# Editing a minibinder against a bacterial sulfate ABC transporter substrate-binding protein

The target is a bacterial sulfate ABC transporter substrate-binding protein: MTILRKCLCALPKLGPGFVSLLALSISTWAQGNVTTIRVGAFPNITHAQAMVGKANGWFDKAMGPNVKVQWTSFNAGPSAIEALFAGAIDMTYVGPNPAINGYVRSNGEALRVVAGAASGGASLIVRNDAGIQGPQDFHGKRVASPQFGNTQDVALRNWLKKNGLKTNDKGGDVQIVPMANPDQLTLFLKKDLDAAWAPEPWATRLIHEGNGRIFVDERSLWPNGQFVIGLLVVNNKFLKAHPDLVKNWIRAHIELSDWINAHPAEAKKLLNEQIQRETNKALPADVLNEAFSRLQITYDPLHSALNTAAQQAFEDGFLGRQMPDLSGLYDLTLLNQVLAEKKRKAMQ

The starting minibinder is: MSIEIDEAALDGSDKAVFDLFVKLNVFAYRLLEKIMGEGDFEVLESLEDFVDRLERIFPKVPPEYKSLFRVMIEVLRAYARILRYERDQ

Folding the sequences together gives this model.
């Protein structure tokens, strides 16, 4: 049934019964053609557009009454990418390494990066009493990343290699242990974990609650302190079939990114309320403020930084025997159309 | 390719359980590197079998370590499905 909207036809001279009948008929909406857009995200501050947008209905309003927004929460990048491959979701917010890997594993067919979402927001944290003052003190240490092959795992492995350190899976003595961020905090407190390469807010929580300090702010390893931590990724078949839906989402995404940056206090409040709804645990205000200060919400995909992240993933053995051709990974056409409508510079 | 899983460690100390978790992750990395890094898709069935074995031991994991093992299993299952999709193309 197509969407039925009550058209208030003029009732200029009508008896009491006609007015009453028309008033009753005002609510005779038939459900029209409703298209569902299925979107993945993580309940975390690095997915701020999704968290704020869920909290205040931003995307529901922007997409209009004929589009139903259906969210799926994930806790791991490979899970979101698998769901995208399976056609269980149409788009997702996700880290760069799962996106690059998914592109490579599908021979460039399954997905496109259509916008950026977040920059920064990850650090190598060491436990203050672990005896770590320089890179060579990592010998014999246990170091966590959030999960195998995610953005922080790749960064950790690259950093260790650049410092002449070998991991246990490569015959060395640095033990890399992928584990969920809450478990990293637990093991810090037990002194069973010496360091972690963690995204915010977990990096800040390790500092405040885990007796840790920043050993490397990852921003210090990148030109202008800019590295990709979040992207907006679309199933390629969905992109080709529904470019108008994707463009409308990108418009809302740009506007929400602008709103978050213009209203950081309210944005953080809404974000934290949504995190509490999804995880049953809000962040303390001081943790949220400090963590968010190391993160930048943006729609800029940071193309140069993403290419560097891909090279790191390749060097770590995640992308095959030869550096893959990533020239088709980005499809910024719709992003640049929206930017042109807003009189803004195109993204490269 | 396979690994012997020391299930007796799951009844042991916290250190024994955690050391088992680390060993399982090292083996998982080797499987994934062979498939994704070296293109050795003959190892894919070994990865799938490994994840199935982890699912079978999961009920024996002590409560305080279930989160660690659950996340490991979920990630490895997702990779196995992604790699199966690639091979079937």
């Amino acid at each position: 049934m197509t969407i039925l909207r009550k058209c208030l036809c003029a009732l200029p001279k009508l008896g009491p019964g006609f007015v009453s009948l028309l008033a009753l008929s005002i609510s005779t909406w038939a459900q029209g053609n409703v298209t569902t857009i299925r979107v993945g995200a993580f309940p975390n501050i690095t997915h701020a557009q999704a968290m704020v947008g869920k909290a205040n209905g931003w995307f529901d309003k922007a997409m209009g009454p004929n589009v139903k927004v259906q969210w799926t929460s994930f806790n791991a990048g490979p899970s979101a990418i698998e769901a995208l491959f399976a056609g269980a979701i149409d788009m997702t917010y996700v880290g760069p390494n799962p996106a690059i890997n998914g592109y490579v594993r599908s021979n460039g067919e399954a997905l496109r990066v259509v916008a950026g979402a977040a920059s920064g927001g990850a650090s190598l944290i060491v436990r203050n009493d672990a005896g770590i003052q320089g890179p060579q003190d990592f010998h014999g240490k246990r170091v966590a990343s959030p999960q195998f092959g995610n953005t922080q795992d790749v960064a950790l492995r690259n950093w260790l290699k650049k410092n002449g350190l070998k991991t246990n899976d490569k015959g060395g003595d640095v033990q890399i242990v992928p584990m969920a961020n809450p478990d990293q905090l637990t093991l810090f407190l037990k002194k069973d974990l010496d360091a972690a390469w963690a995204p915010e807010p977990w990096a800040t929580r390790l500092i405040h609650e885990g007796n840790g300090r920043i050993f490397v702010d990852e921003r210090s390893l990148w030109p202008n302190g800019q590295f990709v931590i979040g992207l907006l990724v679309v199933n390629n078949k969905f992109l080709k079939a529904h470019p108008d839906l994707v463009k409308n989402w990108i418009r809302a995404h740009i506007e929400l990114s602008d709103w978050i940056n213009a209203h950081p206090a309210e944005a953080k409040k809404l974000l934290n309320e949504q995190i509490q709804r999804e995880t049953n645990k809000a962040l303390p205000a001081d943790v949220l403020n400090e963590a968010f200060s190391r993160l930048q919400i943006t729609y800029d995909p940071l193309h140069s930084a993403l290419n560097t992240a891909a090279q790191q993933a390749f060097e770590d053995g995640f992308l095959g025997r030869q550096m893959p051709d990533l020239s088709g990974l980005y499809d910024l056409t719709l992003l640049n159309q929206v930017l042109a409508e807003k009189k803004r510079k195109a993204m490269q | 390719m396979s690994i012997e899983i020391d299930e007796a460690a799951l009844d042991g100390s916290d250190k024994a359980v955690f050391d088992l978790f680390v060993k399982l992750n090292v083996f998982a990395y080797r499987l994934l590197e062979k498939i994704m890094g070296e293109g050795d898709f003959e190892v894919l069935e070994s990865l799938e079998d490994f994840v199935d074995r982890l699912e079978r031991i999961f009920p024996k994991v002590p409560p305080e370590y279930k989160s660690l093992f659950r996340v490991m299993i979920e990630v490895l299952r997702a990779y196995a499905r992604i790699l199966r999709y690639e091979r079937d193309q």

Every structure and every effect on binding described here is computed rather than measured.

## Round 1

Would phenylalanine 18 to tyrosine, with tyrosine 29 to tryptophan, mature the binder's affinity? No, predicted affinity erodes sharply, and the starting design remains the incumbent.

Binder Phe18 rests against the target's Arg142, Val177, Met179 and Leu187, while binder Tyr29 meets its Phe148, Arg157, Asp169 and Lys170. The variant cannot be placed reliably on the target. Extra bulk may be the trouble, but neither edit can be singled out.

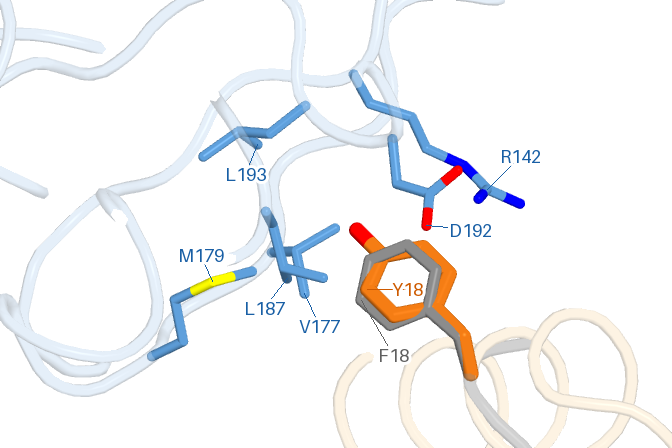
Phenylalanine 18 (gray) to tyrosine (orange), overlaid on the incumbent's pose, with target Arg142, Val177, Met179 and Leu187 in blue. Throughout, dashed lines are the polar contacts of just the one model drawn; only those that persist from model to model count as bonds in the text.

## Round 2

If the budget covers only variants that improve binding, does glutamate 38 to aspartate qualify? It doesn't; predicted binding is flat, and the incumbent stays.

Both residues hydrogen-bond to target Arg321 through their backbone, which probably makes side-chain length unimportant.

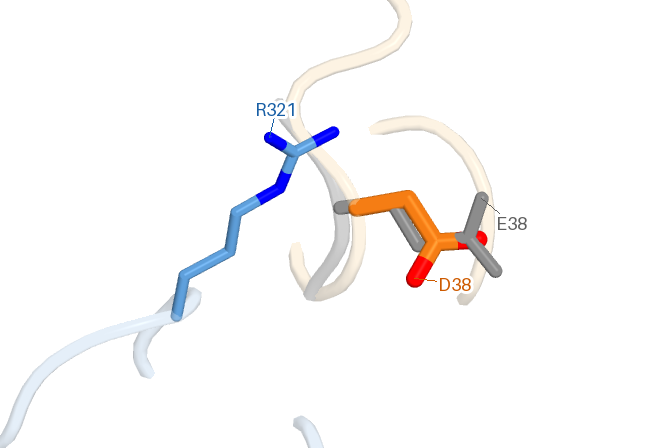
Glutamate 38 to aspartate, beside target Arg321.

## Round 3

Suppose someone changes the binder's tyrosine 85 to phenylalanine: is that an upgrade? No, the prediction is more of a wash, so tyrosine stays.

Either ring lies against target Phe85 and Ser106, suggesting that the hydroxyl adds little.

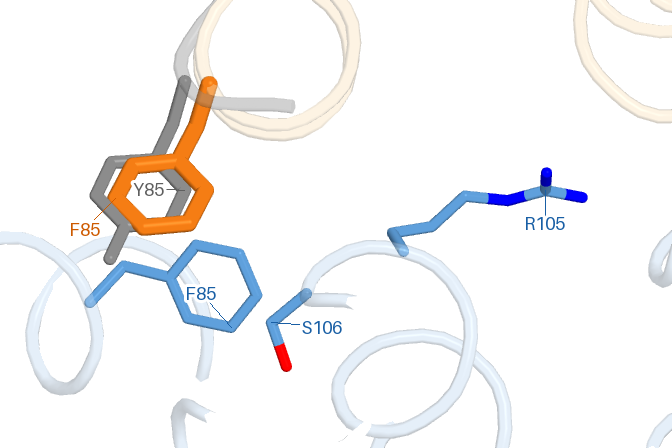
Tyrosine 85 to phenylalanine, with target Phe85, Arg105 and Ser106.

## Round 4

Does isoleucine 82 to asparagine favour or disfavour binding? It strongly disfavours predicted binding and is dropped.

Binder Ile82 nestles among target Pro78, Ile81, Glu82, Phe85 and Arg105. Of these, asparagine keeps only Phe85. A short, polar amide probably suits this largely greasy surface poorly.

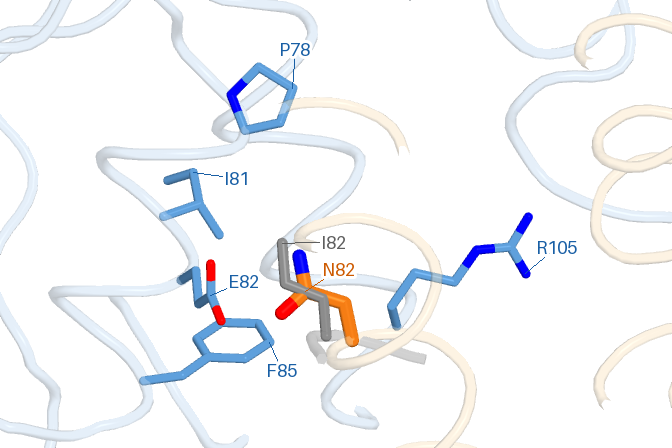
Isoleucine 82 to asparagine, among target Pro78, Ile81, Glu82, Phe85 and Arg105.

## Round 5

Does alanine 78 to asparagine gain or lose affinity compared with the incumbent? It loses predicted affinity, so alanine stays.

Asparagine keeps alanine's contact with target Pro78, reaches Glu82 and hydrogen-bonds to Ser79. However, binder Ile82 loses target Pro78 and Ile81, so the larger residue may disturb neighbouring packing.

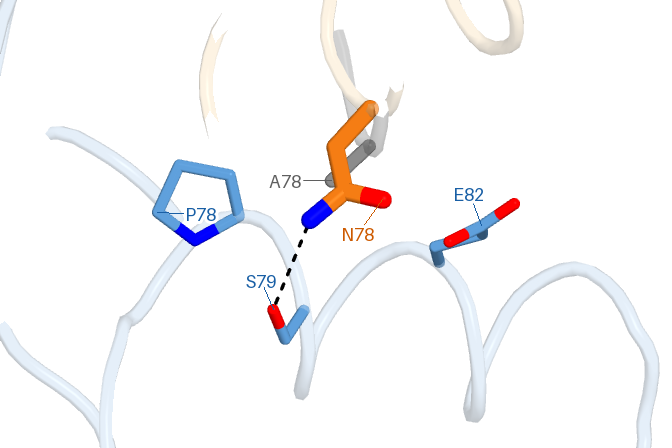
Alanine 78 to asparagine, near target Pro78, Ser79 and Glu82.

## Round 6

Would alanine 78 to leucine, with tyrosine 85 to asparagine, count as affinity maturation? No, computed affinity erodes badly, and both edits are discarded.

Leucine touches target Glu82 as well as Pro78, but asparagine gives up tyrosine's hold on target Phe85 and Ser106. Binder Tyr79 also loses its hydrogen bond to the backbone of target Phe148. Crowding at binder position 78, lost packing at 85, or both could be responsible.

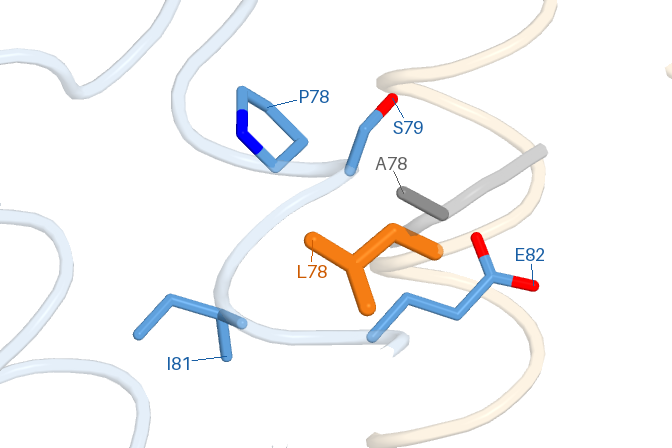
Alanine 78 to leucine, near target Pro78, Ser79, Ile81 and Glu82.

## Round 7

On a budget reserved for better binders, does asparagine 25 to leucine plus glutamate 86 to aspartate qualify? It doesn't; predicted binding falls steeply, and the incumbent stands.

Binder Asn25 touches target Pro178, and binder Glu86 forms a salt bridge with target Arg105. Aspartate keeps the charge with less reach, while leucine removes a polar group. With no dependable pose for the variant, the cause stays unresolved.

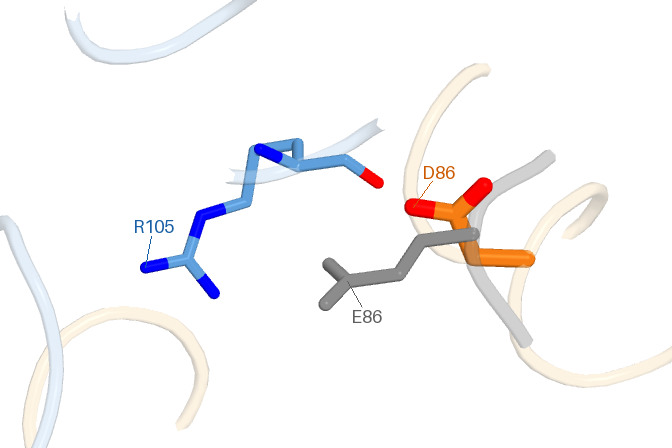
Glutamate 86 to aspartate, overlaid on the incumbent's pose beside target Arg105.

## Round 8

Suppose the edit is isoleucine 82 to tyrosine: would that upgrade binding? No, it is a predicted downgrade, and isoleucine stays.

Tyrosine keeps most of isoleucine's partners and hydrogen-bonds to the backbone of target Pro78, but loses target Arg105. The contacts offer no clear explanation, though a rigid ring with a polar tip may fit awkwardly here.

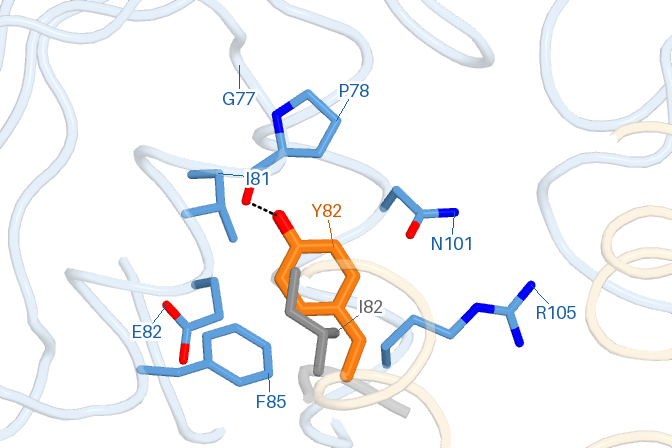
Isoleucine 82 to tyrosine, among target Pro78, Ile81, Glu82, Phe85 and Arg105.

## Round 9

Does tyrosine 29 to glutamine, with arginine 30 to lysine, favour or disfavour binding? The pair favours predicted binding, and this variant becomes the incumbent.

Glutamine gives up much of tyrosine's packing and its hydrogen bond to the backbone of target Asp316, but stays against target Phe148 and hydrogen-bonds to Arg157. Neither residue at binder position 30 makes a steady contact in this comparison. A slimmer polar side chain plausibly suits this charged patch, although the edits are not tested separately.

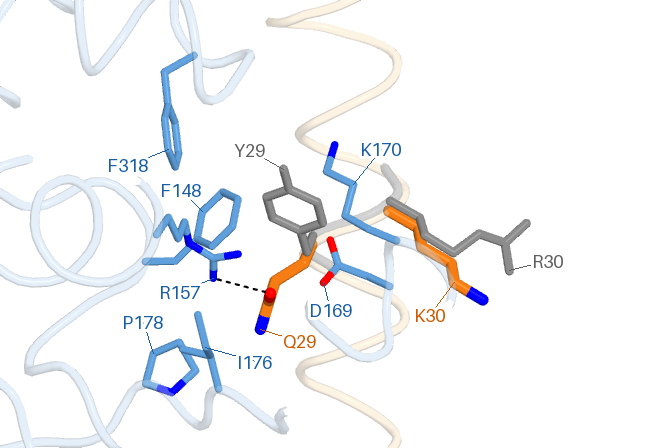
Tyrosine 29 to glutamine and arginine 30 to lysine, with target Phe148, Arg157, Asp169 and Lys170.

## Round 10

Does valine 75 to aspartate gain or lose affinity against the incumbent? It gains predicted affinity and is carried forward.

Valine only grazes the target, whereas aspartate rests against target Gln147 and hydrogen-bonds to it. Binder Asn25 and Gln29 also gain hydrogen bonds to the target backbone at Pro178 and Ile176, respectively. These additions appear to outweigh losses that include the salt bridge from binder Asp14 to target Lys190.

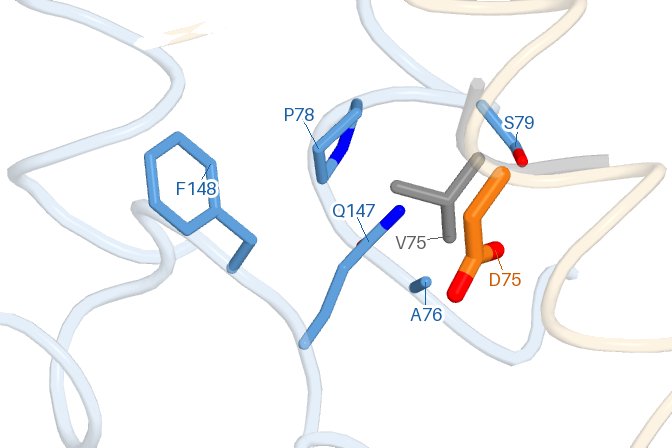
Valine 75 to aspartate, near target Ala76, Pro78, Gln147 and Phe148.

## Round 11

Would asparagine 25 to phenylalanine, with isoleucine 82 to leucine, be an affinity-maturing change? No, it severely erodes modelled affinity, and neither edit is kept.

Phenylalanine leans on target Pro178 but cannot make asparagine's hydrogen bond to that backbone. Leucine retains only target Phe85 from isoleucine's partners, a reminder that isomers need not pack alike. Either edit could account for the decline.

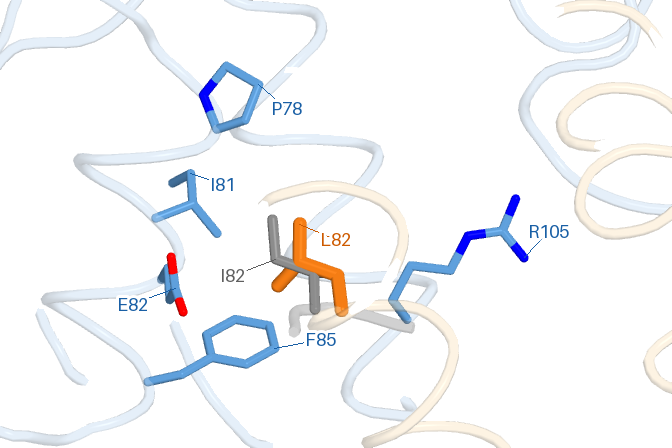
Isoleucine 82 to leucine, among target Pro78, Ile81, Glu82, Phe85 and Arg105.

## Round 12

If only improved binders earn funding, does glutamate 33 to serine plus serine 67 to aspartate qualify? It doesn't; computed binding is level, and the incumbent holds.

Binder Ser33 sheds both a salt bridge with target Lys170 and a like-charge encounter with target Asp169, effects that may cancel. Binder Asp67 loses serine's hydrogen bond to target Asp183, with no evident net cost to the pair.

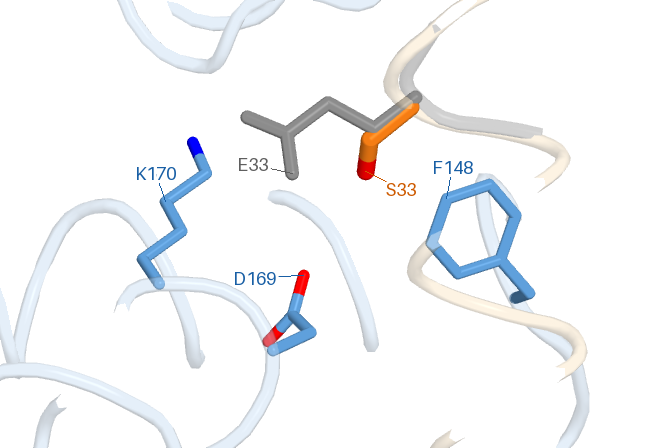
Glutamate 33 to serine, near target Phe148, Asp169 and Lys170.

## Round 13

Suppose someone changes lysine 30 to arginine and tyrosine 85 to arginine: is that an upgrade? No, it is predicted to be a wash, so neither is adopted.

Binder position 30 now touches target Asp169 with either side chain. Binder Arg85 stays against target Phe85 and trades Ser106 for a salt bridge with target Glu82. Its long hydrocarbon stem may stand in for the ring.

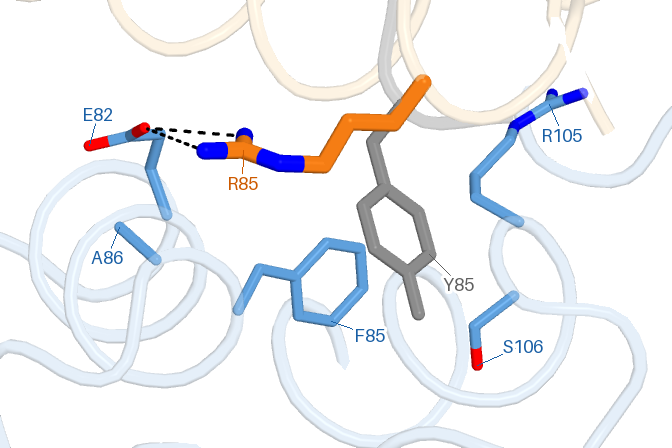
Tyrosine 85 to arginine, with target Glu82, Phe85 and Ser106.

## Round 14

Does tyrosine 65 to glutamine, with glutamate 86 to glutamine, favour or disfavour binding? It does neither in the prediction, leaving the incumbent in place.

Binder Tyr65, in a loop, only brushes target Lys190, and its replacement finds no lasting partner. Binder Gln86 loses the salt bridge but still lies along target Arg105, suggesting that reach matters more than charge.

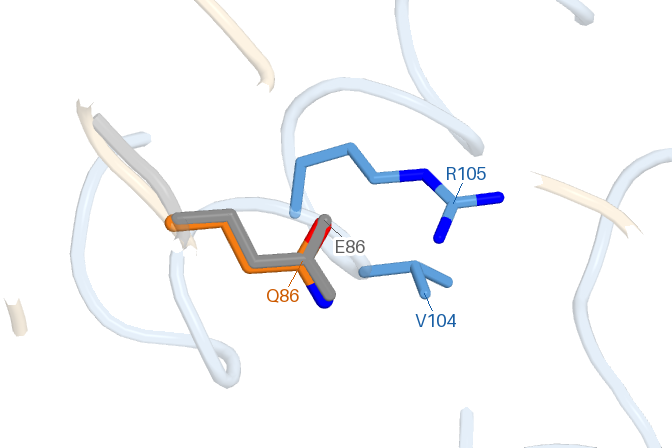
Glutamate 86 to glutamine, beside target Val104 and Arg105.

## Round 15

Does arginine 81 to serine, with glutamate 86 to leucine, gain or lose affinity? The variant loses predicted affinity and is set aside.

Serine scarcely reaches target Glu82, where arginine rests. Leucine touches target Phe85, Arg105 and Ser106 without a salt bridge, while binder Ile82 loses target Arg105 and binder Tyr85 loses target Ser106. Leucine may be displacing its neighbours, but the serine could matter as much.

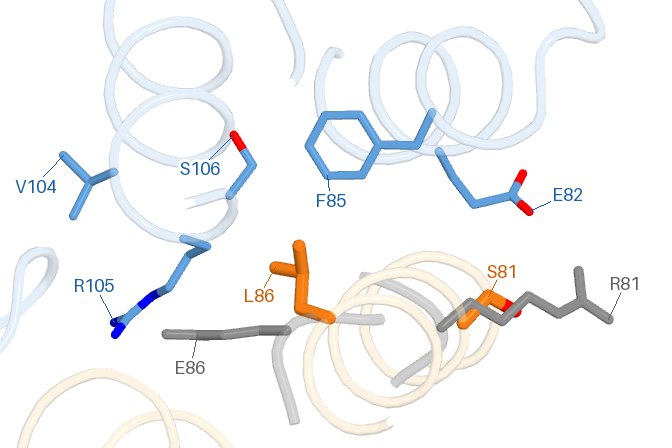
Glutamate 86 to leucine and arginine 81 to serine, with target Glu82, Phe85, Arg105 and Ser106.

## Round 16

Would glutamate 33 to asparagine, with isoleucine 82 to methionine, mature affinity? Yes, predicted affinity rises, and both edits enter the incumbent.

Asparagine gives up the salt bridge to target Lys170 but replaces a like-charge approach to target Asp169 with a hydrogen bond, a plausible benefit. Methionine only skims target Ile81, Asn101 and Arg105, so the contacts do not explain why isoleucine's packing can be spared. Neither edit earns sole credit.

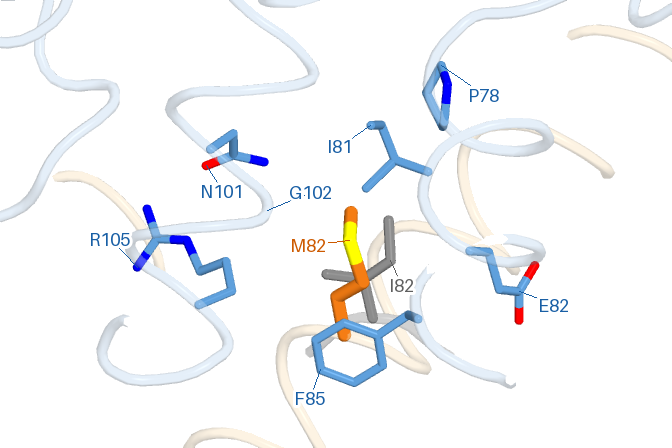
Isoleucine 82 to methionine, near target Ile81, Phe85, Asn101 and Arg105.

## Round 17

With a budget only for improvements, does aspartate 19 to tyrosine plus tyrosine 85 to isoleucine qualify? It doesn't; expected binding is flat, and the incumbent stays.

Binder position 19 loses its salt bridge to target Arg142 and finds no replacement, while isoleucine keeps target Phe85 but not Ser106. That bridge seems dispensable here, as does an aromatic ring at binder position 85.

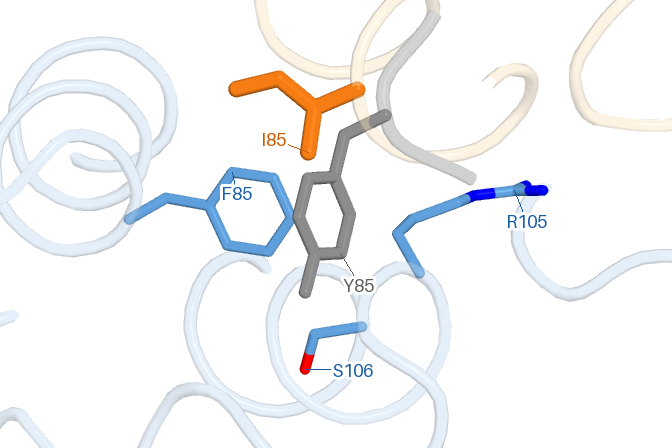
Tyrosine 85 to isoleucine, with target Phe85, Arg105 and Ser106.

## What the predictions favour

The best design comes from round 16 and is predicted to bind far better than the start. It carries tyrosine 29 to glutamine, arginine 30 to lysine, glutamate 33 to asparagine, valine 75 to aspartate and isoleucine 82 to methionine.

Its sequence is: MSIEIDEAALDGSDKAVFDLFVKLNVFAQKLLNKIMGEGDFEVLESLEDFVDRLERIFPKVPPEYKSLFRVMIEDLRAYARMLRYERDQ

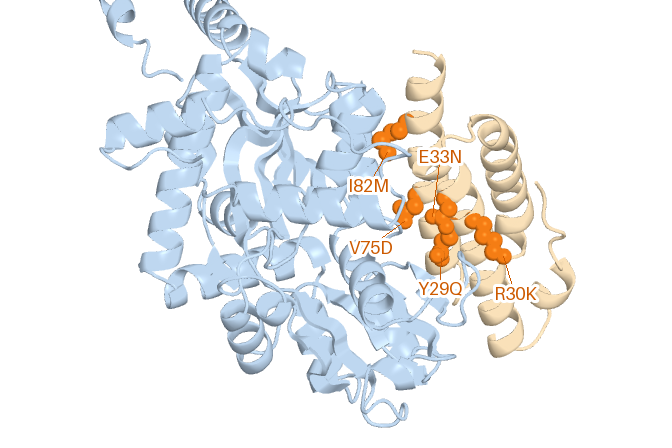
The final complex, with the target pale blue, the binder pale orange and side chains that differ from the start as orange spheres.

The binder's second and fourth helices carry the modelled interface. Its Phe18, Phe21, Val22 and Leu68 cover target Val177, Met179 and Leu187; its Leu32 and Tyr79 meet target Phe148; and its residues 36 to 38 hydrogen-bond through their backbone. Most of these are never edited, so their importance is inferred from contacts.

Around that framework, the predictions favour compact polar side chains with hydrogen-bond partners: binder Asp75 for target Gln147, binder Gln29 for target Arg157, and binder Asn33 for target Asp169. Only the first is tested alone. They also favour keeping binder position 78 small, a side chain at 85 that can lie against target Phe85, and the reach of arginine at 81 and glutamate or glutamine at 86. The leading designs have isoleucine or methionine at 82.

The predictions argue against asparagine at binder position 78 and asparagine or tyrosine at 82. On the weaker evidence of paired edits, they also discourage hydrophobic residues at 25, enlarged rings at 18 and 29, leucine at 78 or 86, and short polar side chains at 81, 85 or 86.